The site on this DUF3830 family protein, from a Candidatus Helarchaeota archaeon, poses a problem of mixed chemistry. Its strands present mostly aromatic and aliphatic side chains, while its loops mix further hydrophobic groups with polar and charged ones. A binder has to cover the greasy surface without leaving the polar groups stripped of water and short of partners.

The target sequence is: MDKIKFITQFGEIVAELKKEWNPKTVEAILKSLPMKYKVILQTWGEEIFFFLPDFDFLKTLGKENAQIELEVGDVAFWPRDPACCIFFGKTPLSKGEKPVAFEPVNVFGRVIQGMDILFQLTNGDLILMETIED

The starting binder, a nanobody, is: QVQLQESGGGLEQPGGSLRLSCATSGVTSGILNMGWYRQAPGKQRELVATFFSSGATYYADFVEGRFTISRDNAKNTVYLQMNGLRPEDTAVYYCHAFVLDYEEQSADDYWGQGTQVTVSS

The predicted pose of the binder on its target:
Amino acid sequence: MDKIKFITQFGEIVAELKKEWNPKTVEAILKSLPMKYKVILQTWGEEIFFFLPDFDFLKTLGKENAQIELEVGDVAFWPRDPACCIFFGKTPLSKGEKPVAFEPVNVFGRVIQGMDILFQLTNGDLILMETIED
Amino acid sequence: QVQLQESGGGLEQPGGSLRLSCATSGVTSGILNMGWYRQAPGKQRELVATFFSSGATYYADFVEGRFTISRDNAKNTVYLQMNGLRPEDTAVYYCHAFVLDYEEQSADDYWGQGTQVTVSS
């Protein structure tokens, strides 16, 4: 499958999967779906994350083609906790308009629809991540 | 209960130095980042410097190499060494921590009470 969605009280966000860049990460994420999470909004306001379930295949996944220099709309796996992050603007480490993560992440998707919904999310909002079937 | 306690503010002359301290207590899970914001009268609170759990550091452009953030892991304390102070550095400086709660699967911002830094013109 080439897409996933994030269902929120404000609507749906759609991301295209980056299967060729981080194929192991994409496979692990898809294996964990569907799942419901609590949104955590970073202090700077243009990054959210949520903790992923405590499955061994997620905890041991680690870095793949991990990076800190990102693009607006990137959806990424953060190995340490583990967590999923969505970057929709600048972070403190940014030197221009593009996000820079403070720790390397495996980018596995890119938001293609619903960027405006990301700006409506706040701490504690529920988000459901699931596959999009044909 | 998470608490942040700042100290080290005061009055200084241009070119002078101050060292701010912030101690944390009540943290049971983890801190993703910890550092300093400042707020001058009539302005929004702005990030000055932060130390990320990865070891990365951030400094705002206006710092221009004059401030250094550091931490003492044994004491859960973060410091801001402020050198080359300027009148435009005058503000209330707030310690900030973004603290995880793994049990609740959440995180939140915590703030100190603020410490005044005044640099004479």

Residues are numbered sequentially along each chain, not by an antibody scheme. All structures and effects on binding here are computed, reflecting a model's judgment of the predicted interface rather than any measurement.

The first variant carries E104->D in CDR3, where the glutamate's backbone hydrogen-bonds to target K38. Its predicted binding parallels that of the starting design, which remains the baseline. The aspartate forms a salt bridge with K38, so one polar link may simply replace another of similar worth.

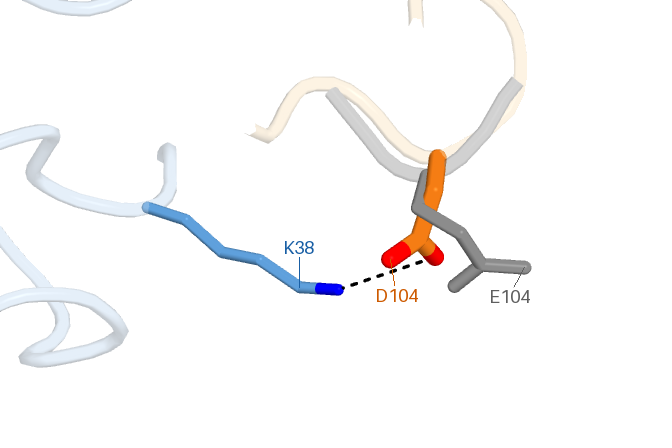
E104->D beside target K38, with the old side chain in gray, the new one in orange and the target residue in blue. The close-ups each come from a single predicted structure, whose polar contacts are dashed; some don't hold up in repeat predictions, and the text doesn't count them.

T57->I alters a CDR2 threonine that only grazes target L93. The mutation is predicted to improve binding, and it joins the baseline. Isoleucine makes the same marginal contact with L93, so the contacts do not explain the gain.

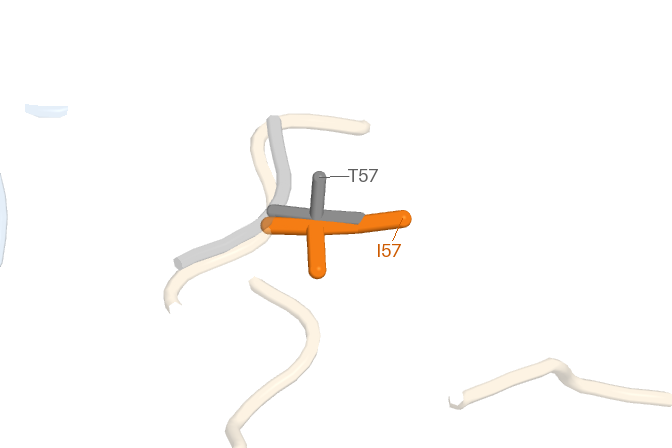
T57->I, with no target residue near enough to be drawn.

F52->W and S106->R come together. In CDR2, F52 nestles among target W44, P92, L93 and F102, while S106 in CDR3 brushes target I40 and F51. When the pair is introduced, predicted binding is greatly weakened, and the nanobody can no longer be placed reliably. The indole may be too large for the space F52 fills, or arginine may suit its hydrophobic neighbors poorly, but the effects cannot be separated.

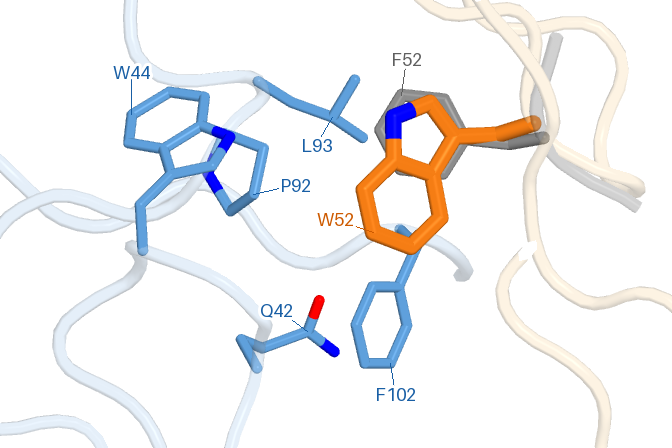
F52->W among target Q42, W44, P92, L93 and F102.

L100->R puts a charge in place of a CDR3 leucine that rests on target F49. This variant is predicted to underperform the baseline. The arginine lies against target F51 and forms a salt bridge with D81, but binder L32 leaves target W78, binder Y102 leaves F51, and binder S53 loses its hydrogen bond to target R80. In this setting, the new ion pair apparently does not repay the loss of the F49 contact and the others.

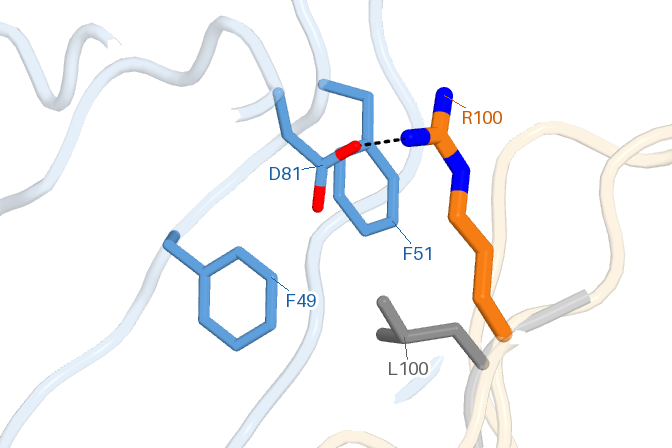
L100->R with target F49, F51 and D81.

E104->Y and Q105->I change neighbors in CDR3, the first bonded through its backbone to target K38 and the second leaning on target F51. Together they are expected to impair binding severely, and no dependable binding mode emerges. Making two polar residues more hydrophobic may change how the loop sits, though neither mutation can be blamed individually.

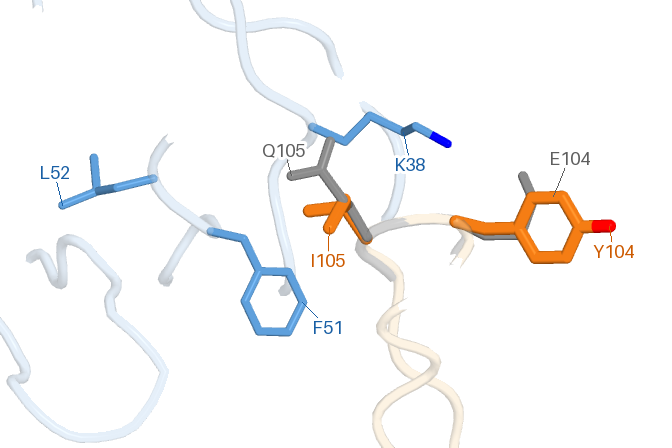
E104->Y and Q105->I, with the variant laid onto the earlier design's pose, near target K38, F51 and L52.

L100->Y exchanges the leucine on target F49 for an aromatic residue. When it is introduced into the baseline, modelled binding is much weaker. The tyrosine contacts target I40 and F51 instead, while binder Y102 loses its hydrogen bond to target D81 and binder Q105 comes off F51. The rigid ring may displace its CDR3 neighbors without offering a charge to pair with D81.

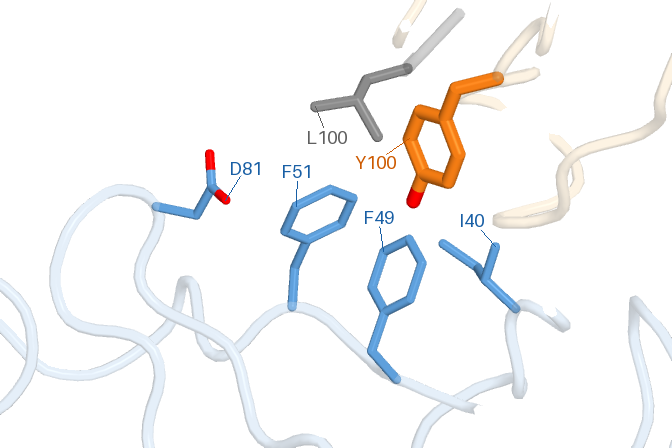
L100->Y with target I40, F49, F51 and D81.

Y58->L replaces a CDR2 tyrosine that lies against target P92. The variant's predicted binding falls far below the baseline's. Leucine still touches P92 and also reaches target L93, so the contacts do not account for the drop. Its branched shape may seat the binder differently against this loop, but that is conjecture.

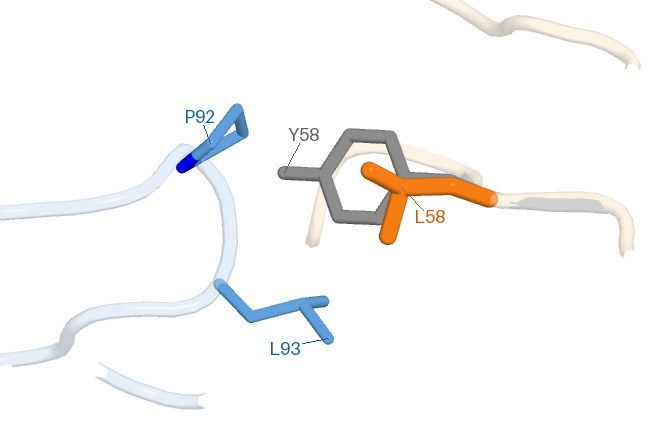
Y58->L beside target P92 and L93, with the old binder laid onto the new pose.

S53->G removes the side chain of a CDR2 serine that hydrogen-bonds to target R80. This is predicted to do great harm to binding. Glycine keeps no steady contact, binder L32 and F52 part from target W78 and L93 respectively, and framework L47 shifts from target P92 to W44. Such scattered changes suggest that the damage goes beyond the missing bond, perhaps because glycine loosens the CDR2 backbone.

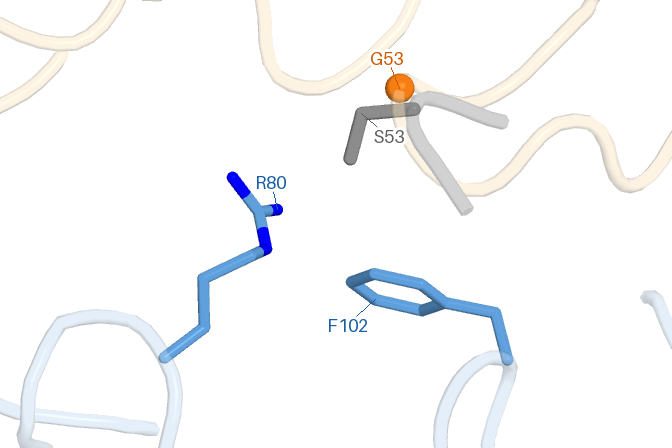
S53->G with target R80 and F102.

Y58->A and F98->Q remove two aromatic rings, one against target P92 and the other, in CDR3, against target I40, Q42 and F49. When both are introduced, predicted binding is improved, and they join T57->I in the baseline. A58 touches target P92 and L93, and Q98 hydrogen-bonds to Q42. Binder L32, Y37 and A56 gain contacts with target F102, T43 and L93 respectively, while binder L100 leaves F49 and binder D109 sits less closely on T43. An amide plausibly suits Q42 better than a ring does, and less bulk may let the binder settle, but neither mutation can take the credit from this variant alone.

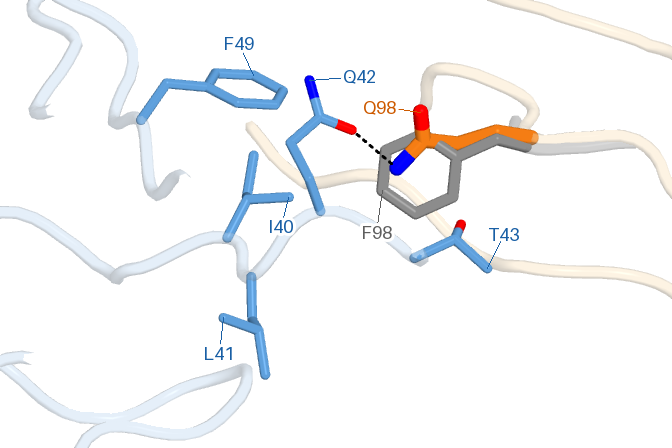
F98->Q with target I40, L41, Q42, T43 and F49.

A107->Y enlarges a CDR3 alanine in contact with target I40. The variant is expected to bind less well than the baseline. Tyrosine reaches target F49, F51 and W78 and hydrogen-bonds to D81, and binder S106 settles onto I40. However, binder L32 loses F49 and binder Y102 loses its bond to D81, so the ring seems to compete for partners that were already engaged.

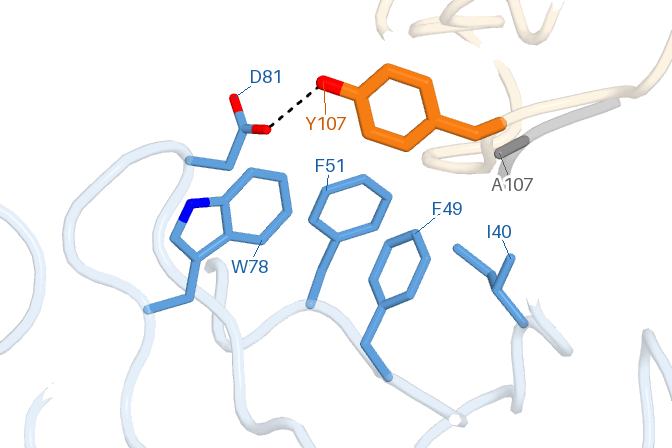
A107->Y among target I40, F49, F51, W78 and D81.

S106->A takes the hydroxyl from the serine at the fringe of target I40 and F51. It makes essentially no difference to predicted binding and is not kept. Alanine stays just as peripheral, which may explain the indifference, although binder L32 slips off target F49.

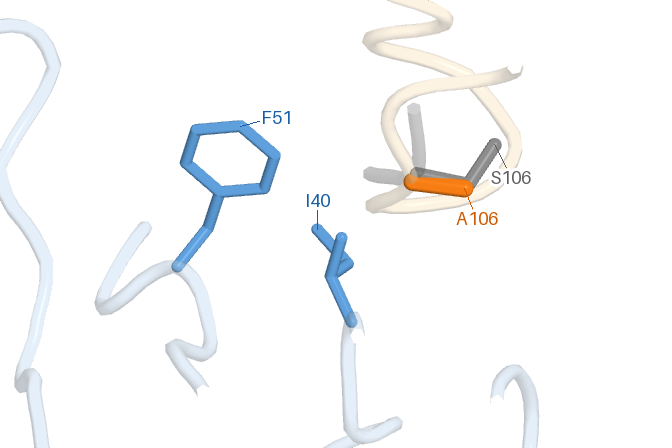
S106->A near target I40 and F51.

S54->R replaces a CDR2 serine that fits against target F102 and E103 and hydrogen-bonds to the F102 backbone. On its introduction, computed binding is weakened. The arginine forms a salt bridge with E103 but also lies against the like-charged target R80. The backbone bond is gone, and binder A56 loses target L93. Repulsion and the loss of the serine's close fit likely outweigh the new ion pair.

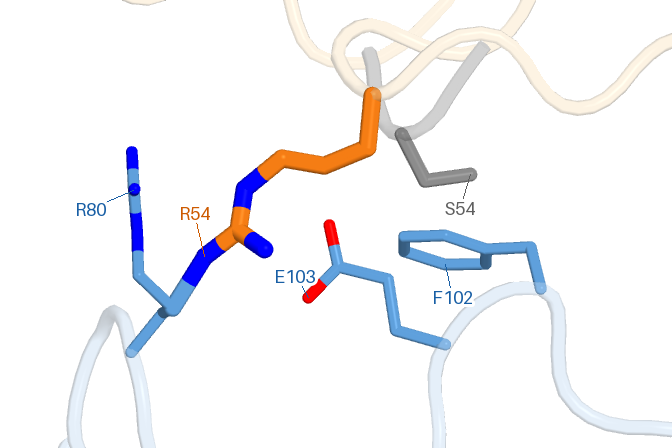
S54->R with target R80, F102 and E103.

S106->N offers an amide where the serine skims target I40 and F51. Predicted binding matches that of the baseline, which stays as it is. Asparagine is no more engaged than serine. Around target T43, binder Y37 trades its packing for a hydrogen bond, H96 loses a hydrogen bond and D109 moves into closer contact, while binder E104 loses its backbone bond to target K38. These shifts appear to cancel.

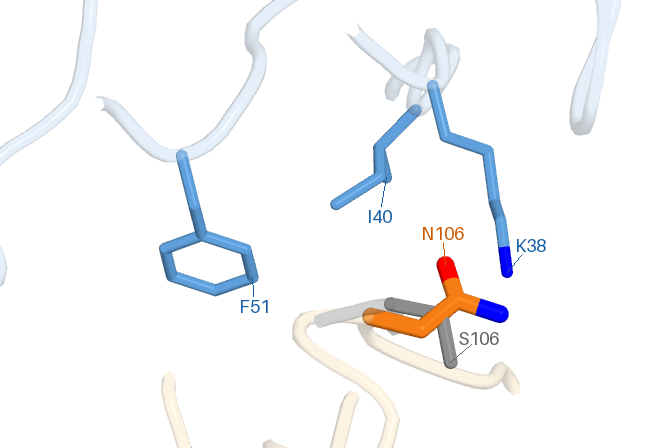
S106->N near target K38, I40 and F51.

D109->Q neutralizes and lengthens a CDR3 aspartate that hydrogen-bonds to target T43. The mutation is expected to leave binding much as it was and is not carried forward. Glutamine keeps the bond and also rests against T43, which suggests that this contact has no need of a negative charge.

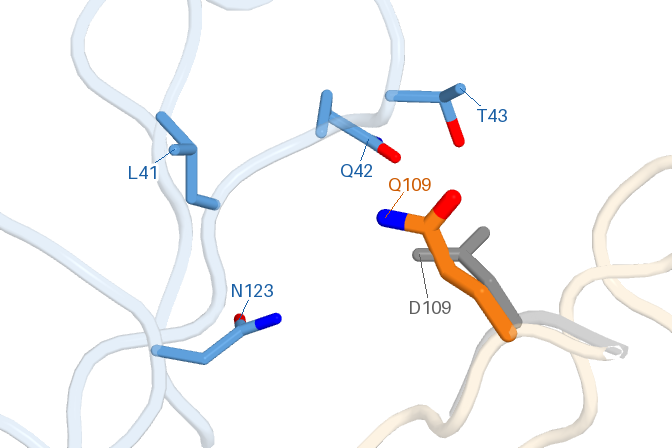
D109->Q with target L41, Q42, T43 and N123.

L32->N and F52->I change two hydrophobic residues. L32, in CDR1, touches target F49, W78 and F102, and F52 meets target W44, P92, L93 and F102. With both mutations in place, predicted binding is weakened. N32 only skirts target Q42 and F49, and I52 retains F102 alone. Binder S54 loses its hold on F102, and binder A56 leaves L93. New hydrogen bonds join binder N33, Q98 and D109 to target Q42, the L41 backbone and N123 respectively. They apparently cannot replace the lost hydrophobic cover, though each mutation's share is unknown.

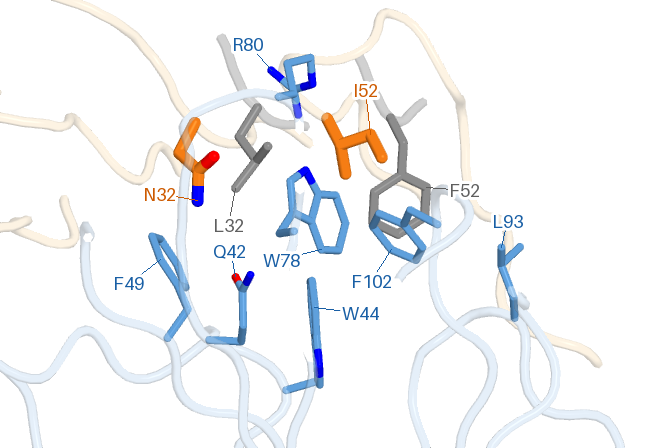
L32->N and F52->I among target Q42, W44, F49, W78, R80, L93 and F102.

L100->R is now made on the baseline containing A58 and Q98, where the leucine has only glancing contact with target F51 and D81. The variant is predicted to outperform the baseline and takes its place. Arginine lies along both residues and forms a salt bridge with D81, and binder Y37 gains a hydrogen bond to target T43. Binder L32 loses target W78 and F102, and binder S53 again loses its bond to target R80. The likely reason for the reversal is that leucine has already left target F49 in this background, so the salt bridge comes at a lower price.

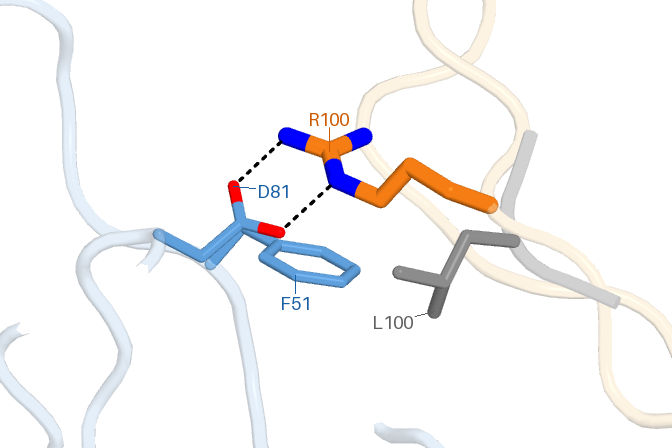
L100->R with target F51 and D81.

Y59->W enlarges a CDR2 tyrosine that lightly touches target P92. It is predicted to impair binding. Tryptophan finds no lasting partner, and binder Q98 loses its hydrogen bond to target Q42, although binder D109 gains one to target N123. The cost may be indirect, arising from a small change in how the binder sits.

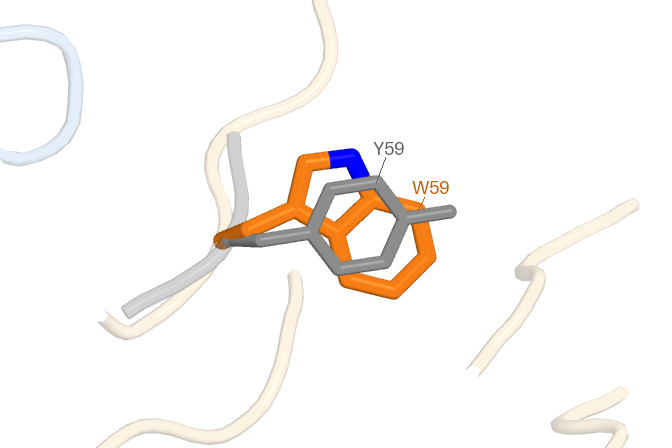
Y59->W, with no target residue close enough to be shown.

Q98->F and A107->G restore a ring and remove a methyl group in CDR3. Q98 hydrogen-bonds to target Q42 and touches F49, while A107 now rests on target F51. When the two are introduced, modelled binding is weakened. F98 contacts target I40 and F49 but cannot make the bond to Q42, G107 scarcely reaches I40 and F51, and binder A56 gains contact with target L93. The result fits a preference for glutamine at position 98, but the lost methyl group or glycine's flexibility could equally be responsible.

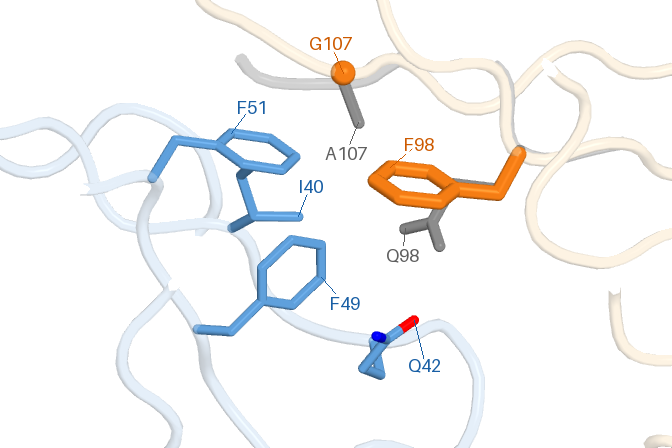
Q98->F and A107->G with target I40, Q42, F49 and F51.

The best design overall carries T57->I, Y58->A, F98->Q and L100->R. It is predicted to bind far better than the starting nanobody, and its interface is modelled with confidence.

Its sequence is: QVQLQESGGGLEQPGGSLRLSCATSGVTSGILNMGWYRQAPGKQRELVATFFSSGAIAYADFVEGRFTISRDNAKNTVYLQMNGLRPEDTAVYYCHAQVRDYEEQSADDYWGQGTQVTVSS

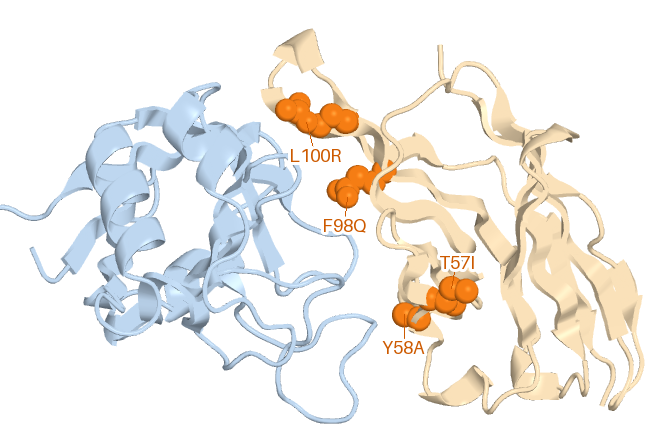
The whole final complex, with the target in pale blue, the binder in pale orange and the side chains that differ from the start as orange spheres.

The predictions favor a binder that covers this target's hydrophobic patches with closely fitting side chains and gives the nearby polar groups partners. Binder F52 spans target W44, P92, L93 and F102, supported by binder L47 and A58 at the P92 loop, while binder L32 covers target F49. Serine is preferred at binder positions 53 and 54, the latter bonding to the target's F102 backbone. Isoleucine is favored at 57 for reasons the contacts leave open.

On the polar side, the favored design has glutamine at 98 facing target Q42, a gain seen only together with alanine at 58, and binder Y37 and H96 against target T43. Arginine at 100 pairs with target D81 and covers F51, but it is predicted to help only in the background containing A58 and Q98. Either acidic residue at 104 serves target K38, and alanine at 107 is enough against F51. Binder positions 106 and 109 tolerate modest substitutions.

The predictions disfavor tyrosine at binder positions 100 and 107, tryptophan at 59, leucine at 58, glycine at 53, and arginine at 54, next to target R80. They also argue against replacing L32 or F52, making 104 and 105 hydrophobic, or putting glycine at 107, though that evidence comes only from paired mutations. Throughout, a new contact is best weighed against those it displaces, and a rejected mutation can deserve another try once its neighbors have changed.